The target is the chloroplastic 50S ribosomal protein L16 of rosids.

Target sequence: MKGISYRGNRICFGRYALQALEPAWITSRQIEAGRRAMTRNVRRGGKLWVRIFPDKPVTVRPTETRMGSGKGSPEYWVAVVKPGRILYEMSGVAENIARKAISIAASKMPIKTQFIISG

Starting nanobody, numbered sequentially along the chain: EVQLVESGGGLVQAGGSLRLFCAASGFTFSRFAMAWLRQAPGKRREWVADISPFGFPEYADSVKDRFTISRDNAKNTVSLQMNSLKPEDTAIYFCARAPGEYFFFLGGQADGYDYWGQGTQVTVSS

This is the structural model for those sequences.
Amino acid sequence: MKGISYRGNRICFGRYALQALEPAWITSRQIEAGRRAMTRNVRRGGKLWVRIFPDKPVTVRPTETRMGSGKGSPEYWVAVVKPGRILYEMSGVAENIARKAISIAASKMPIKTQFIISG
Amino acid sequence: EVQLVESGGGLVQAGGSLRLFCAASGFTFSRFAMAWLRQAPGKRREWVADISPFGFPEYADSVKDRFTISRDNAKNTVSLQMNSLKPEDTAIYFCARAPGEYFFFLGGQADGYDYWGQGTQVTVSS
């Protein structure tokens, strides 16, 4: 493998992070809700890294299948998350502000998560 | 090396529409958030919109509901569809790249982007 290898379970960019404690398929809507929550709670400044991306399409086959293929269009997109995966990273804000913003983002996730700090 | 080339600017009457394009090269486009910024004569550069590597947009309040940012990761392009244009939208529009892979500013920012295009002029007449 060429170049820098990113470990999905370790902080790579920021000082503070949100880490998944359970497996899940996290939808693009949930990821966006978390990002917007952090943006609203950190009015100015700071940096955010979104460490998961909803690259998996989820297709729901119509109950009524009239087309020859039988395959429906993707209804939504998810990120496949395993326990330990870093979901978000943040820097450039005070710890108390980061903890508050990240806790609100955690409330948008469908699973248990934890706040962690880079050593 | 990293290049961003804007196009699609021009003269348009108020209420009209225009679509800007930004062609990107020299980096792994699909890993970067991209932004549009603008600078009106005699004013500071302001943030207009940005779009995440996966297509999640944010907009400045002044352009929300009128402008649509989009990206095509297969063609390495970012576009800005501008509808219901007003004279106050007159500016040079710049395409810019976020300063790191999978990076966002918390809140819209006019500074801190690491590469910029040359800009394309948009003029909206009354």

All structures and binding changes described here are computational predictions, not experimental observations.

## Trial 1: F54I

Applied to the starting design, which is the first baseline, F54I is predicted to be binding-neutral. Phe54, in the binder's CDR2 loop, rests against target Phe53 and Pro54, whereas isoleucine meets Ser28 and Glu32 on a target helix. One contact patch appears to be worth about as much as the other, and the baseline is unchanged.

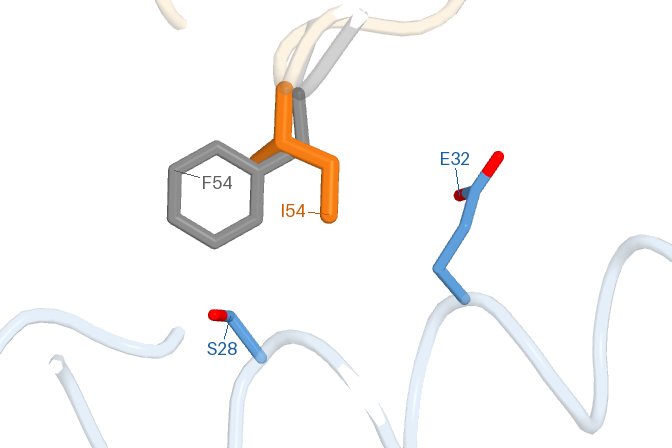
F54I beside target Ser28 and Glu32, with the old side chain in gray, the new one in orange and target residues in blue. Here and below, any dashes link polar atoms that lie close in one sampled model; the discussion ignores those that don't recur across predictions.

## Trial 2: L106D

Predicted binding with L106D worsens. Leu106, in CDR3, nestles among target Val42, Gly46, Lys47, Leu48 and Met90, and forms a backbone hydrogen bond with Gly46. The aspartate variant cannot be placed reliably, plausibly because burying a carboxylate among these largely nonpolar groups is costly. Leucine stays.

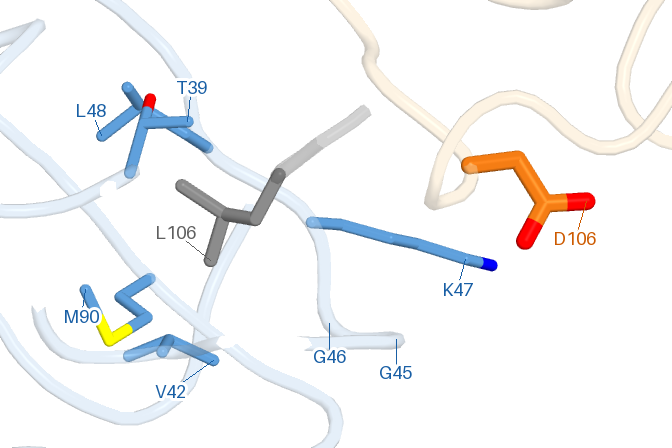
L106D overlaid on the baseline pose, near target Val42, Leu48 and Met90.

## Trial 3: L106Y

Should the binder carry L106Y, its affinity for the target is expected to fall. Leucine's fit against target Val42 and Leu48 gives way to an uncertain binding mode. Tyrosine offers ample nonpolar surface, so its bulk or its hydroxyl may be the obstacle. The mutation is set aside.

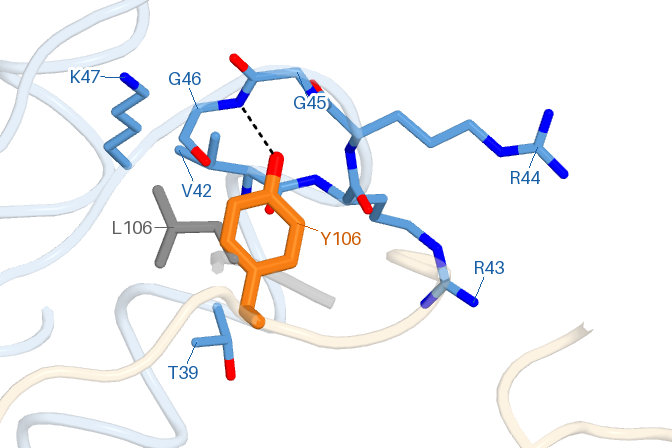
L106Y with target Thr39 and the stretch from Val42 to Lys47.

## Trial 4: F56Y

Applied to the baseline, F56Y favors binding in the model. Phe56 of CDR2 contacts target Ser28 and Glu32, and tyrosine keeps only Glu32. The contacts do not explain the gain, although a ring bearing a hydroxyl may better suit this charged helical surface. F56Y joins the baseline.

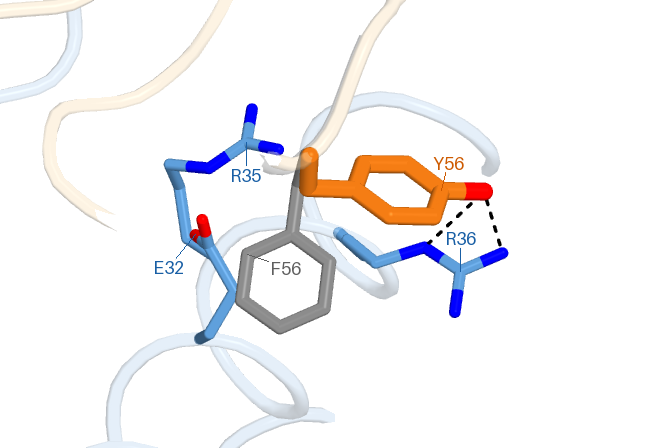
F56Y beside target Glu32, Arg35 and Arg36.

## Trial 5: Y56E

Computed binding with Y56E worsens. The ring that lies against target Glu32 is removed, and no dependable pose emerges. Lost packing and repulsion between neighboring carboxylates are both plausible causes. The binder keeps Tyr56.

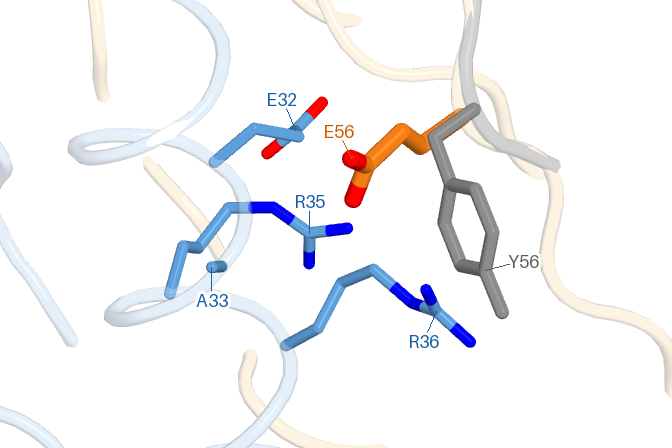
Y56E overlaid on the baseline pose, near target Glu32, Arg35 and Arg36.

## Trial 6: F54L

Should the binder carry F54L, its affinity is predicted to rise. In this baseline, binder Phe54 touches target Pro54, while leucine touches target Ser28 instead. Isoleucine also reaches that helix without benefit, so the gain may reflect leucine's particular shape or the presence of Tyr56 in the binder. F54L is carried forward.

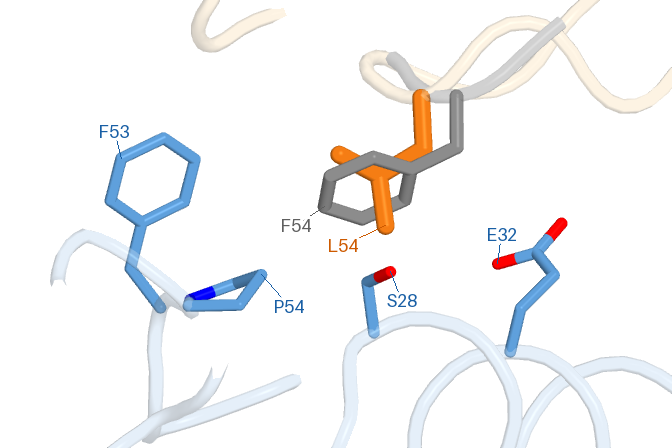
F54L with target Ser28, Glu32, Phe53 and Pro54.

## Trial 7: S52H

Introduced into the baseline, S52H strongly disfavors predicted binding. Ser52 of CDR2 hydrogen-bonds to target Glu32, and with histidine the complex has no well-defined arrangement. The small hydroxyl probably reaches the carboxylate from a space too tight for an imidazole ring. Serine is retained.

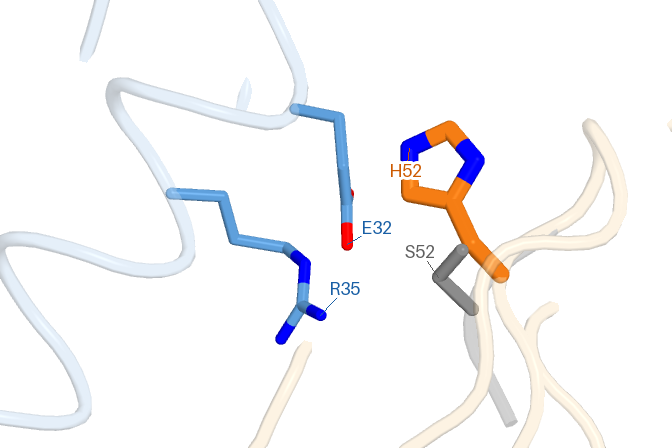
S52H beside target Glu32 and Arg35.

## Trial 8: L106I

Modelled binding with L106I worsens. Isoleucine keeps leucine's packing partners and adds target Thr39, while binder Glu58 gains a salt bridge to target Arg36. The backbone hydrogen bond to target Gly46 survives, but another that the baseline makes to target Gly45 is lost. Branching next to the backbone may strain the local fit in a way that added contacts do not offset. Leucine remains.

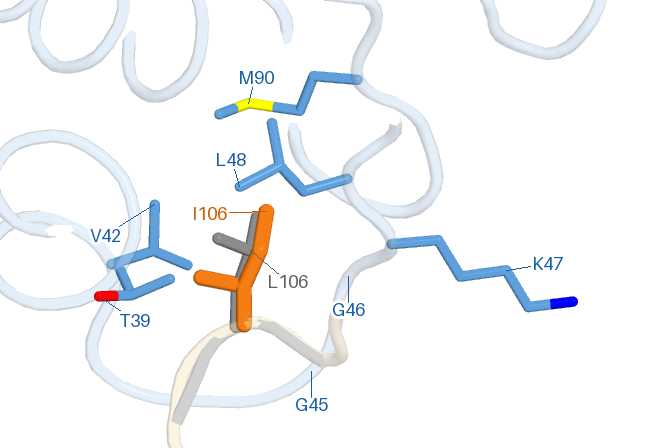
L106I among target Thr39, Val42, Gly45, Gly46, Leu48 and Met90.

## Trial 9: F104N

Should the binder carry F104N, its predicted affinity falls sharply. Phe104 of CDR3 lies against target Arg35, Leu48 and Val50, spanning helix and strand, and its backbone hydrogen-bonds to that of Leu48. The asparagine variant has no reliable pose, which suggests that a short polar amide cannot replace the ring's hydrophobic surface. The baseline stands.

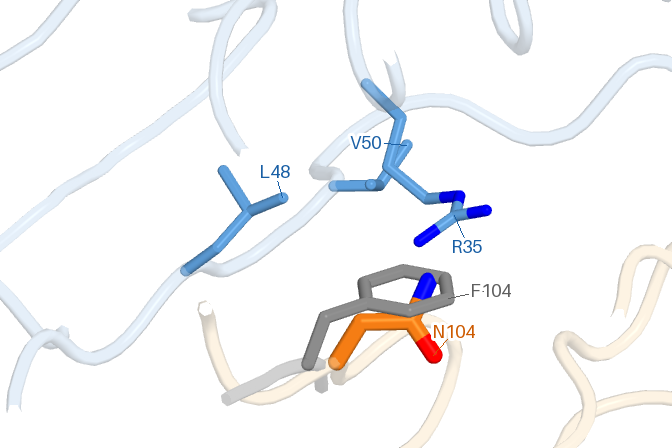
F104N with target Arg35, Leu48 and Val50.

## Trial 10: F104Y

Applied to the baseline, F104Y is predicted to disfavor binding. Tyrosine keeps the backbone bond to target Leu48 and both touches and hydrogen-bonds to target Arg35, but loses the packing against Leu48 and Val50. The pose shifts, and binder Ser52 loses its bond to target Glu32. Accommodating the hydroxyl seems to draw the ring out of its nonpolar seat, and phenylalanine is kept.

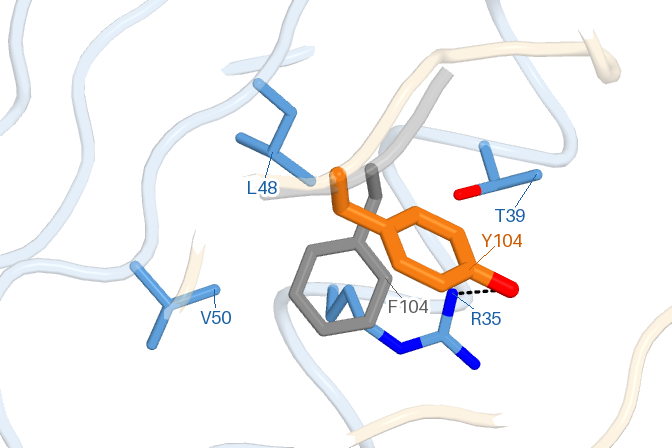
F104Y with target Arg35, Thr39, Leu48 and Val50.

## Trial 11: Y102H

Predicted binding with Y102H holds. Like tyrosine, histidine at this CDR3 position contacts target Phe53 and makes a backbone hydrogen bond with target Val50. Its packing against Val50 lapses, as does that of binder Leu54 against target Ser28, apparently at little cost. With nothing gained, the baseline keeps Tyr102.

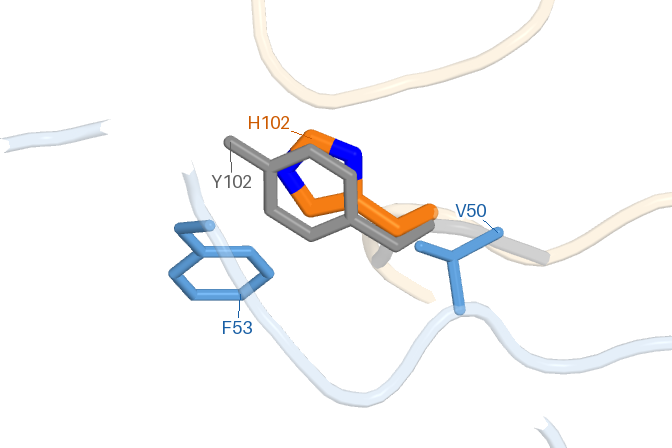
Y102H beside target Val50 and Phe53.

## Trial 12: F103L

Should the binder carry F103L, its affinity is expected to drop. Either side chain at this CDR3 position contacts target Lys47 and Trp49, but a flat aromatic ring probably complements the lysine chain and the indole better. Elsewhere, binder Leu54 and Tyr102 lose their packing against target Ser28 and Val50, respectively, while binder Glu58 gains a salt bridge to target Arg36. The mutation is not kept.

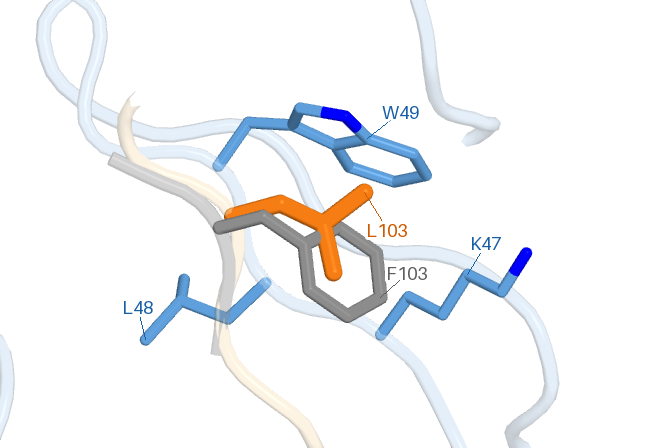
F103L beside target Lys47, Leu48 and Trp49.

## Trial 13: P57G

Added to the baseline, P57G favors predicted binding. Neither proline nor glycine at this CDR2 position makes a persistent contact with the target, so contacts offer no explanation. Glycine's backbone freedom may let neighboring binder residues settle more comfortably. P57G enters the baseline.

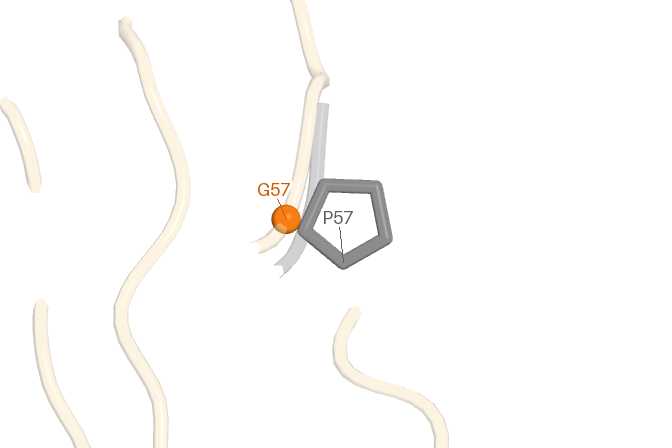
P57G, with no target residue near enough to be shown.

## Trial 14: F105L

Computed binding with F105L improves. Phe105 of CDR3 only grazes target Gly46, and leucine just brushes Gly46 and Lys47. Nearby, binder Gln109 gains contact with target Gly45 and a hydrogen bond to the Gly46 backbone, while binder Leu106 gives up its bond to Gly45 and its contact with target Met90. The benefit may therefore come indirectly, through adjustment of the loop. F105L is adopted.

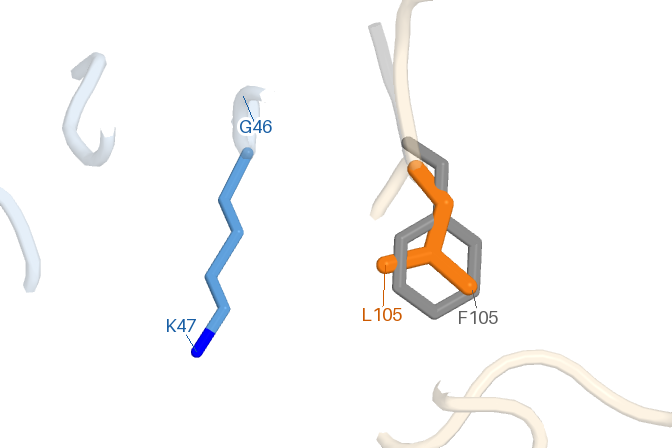
F105L beside target Gly46 and Lys47.

## Trial 15: F104M

Should the binder carry F104M, its affinity is predicted to fall steeply. Methionine preserves the contact with target Arg35 and the backbone bond to target Leu48, but not phenylalanine's packing against Leu48 and Val50. Hydrophobicity alone seems insufficient without the breadth and rigidity of the ring. The binder retains Phe104.

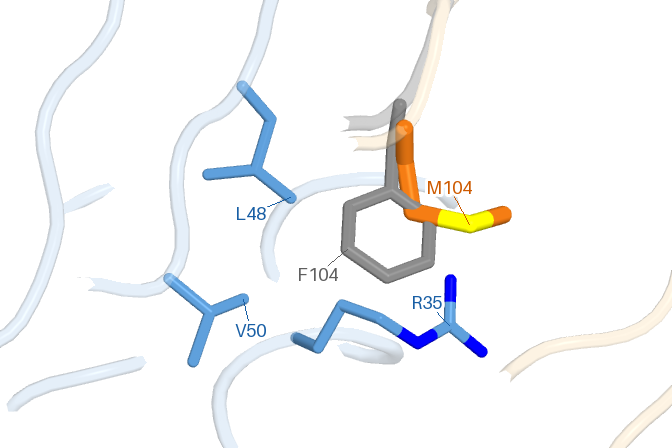
F104M with target Arg35, Leu48 and Val50.

## Trial 16: L106Y

Applied to the present baseline, L106Y strongly disfavors modelled binding. Leucine now sits against target Thr39, Val42, Gly46, Lys47 and Leu48, and tyrosine again leaves the pose unresolved. The penalty in both backgrounds suggests that this site cannot readily accept the larger side chain. The baseline is unchanged.

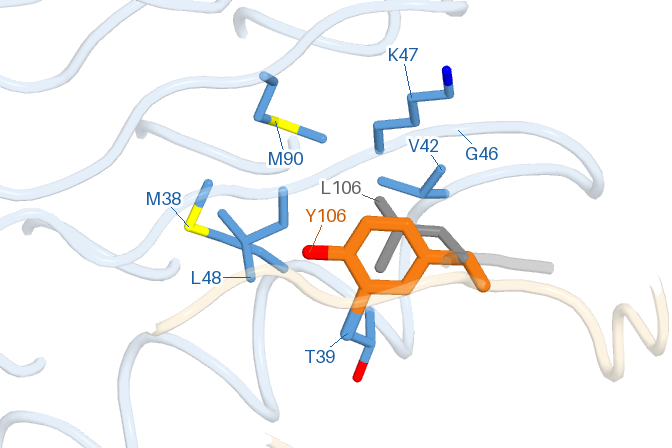
L106Y among target Met38, Thr39, Val42, Leu48 and Met90.

## The resulting design

The best design of the series carries F54L, F56Y, P57G and F105L. It is predicted to bind far better than the starting design, and its interface is modelled with confidence.

Final sequence: EVQLVESGGGLVQAGGSLRLFCAASGFTFSRFAMAWLRQAPGKRREWVADISPLGYGEYADSVKDRFTISRDNAKNTVSLQMNSLKPEDTAIYFCARAPGEYFFLLGGQADGYDYWGQGTQVTVSS

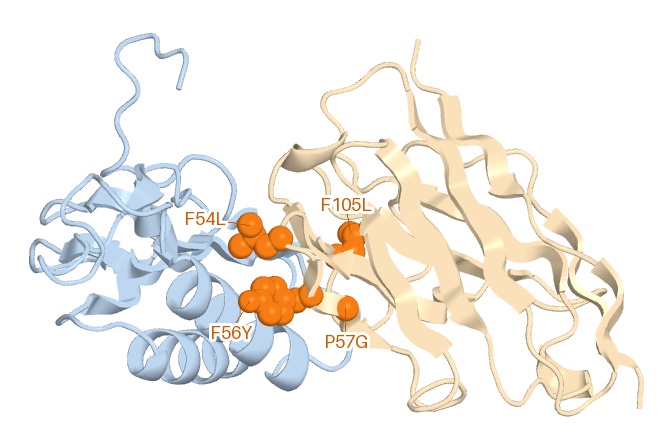
The final complex, with the target in pale blue, the binder in pale orange and side chains that differ from the start as orange spheres.

## What the target favors

The predictions favor a CDR3 whose backbone, at positions 102, 104 and 106, pairs with target Val50, Leu48 and Gly46. Binder position 104 is best served by phenylalanine, the only residue tried that is seen to pack against both the target helix and strand. Position 106 prefers leucine, and position 103 an aromatic ring against target Lys47 and Trp49. Position 102 accepts tyrosine or histidine, while the peripheral position 105 does better with leucine than phenylalanine, with binder Gln109 then engaging the target's Gly45–Gly46 loop.

In CDR2, the predictions favor serine at 52, leucine at 54 and tyrosine at 56, gathered around target Glu32, with glycine in place of proline at 57.

They disfavor histidine at binder position 52, acidic residues at 56 or 106, asparagine or methionine at 104, and tyrosine at 106. Even the conservative mutations F103L, F104Y and L106I weaken predicted binding, so the core of this interface appears to require a close match of shape as well as nonpolar character.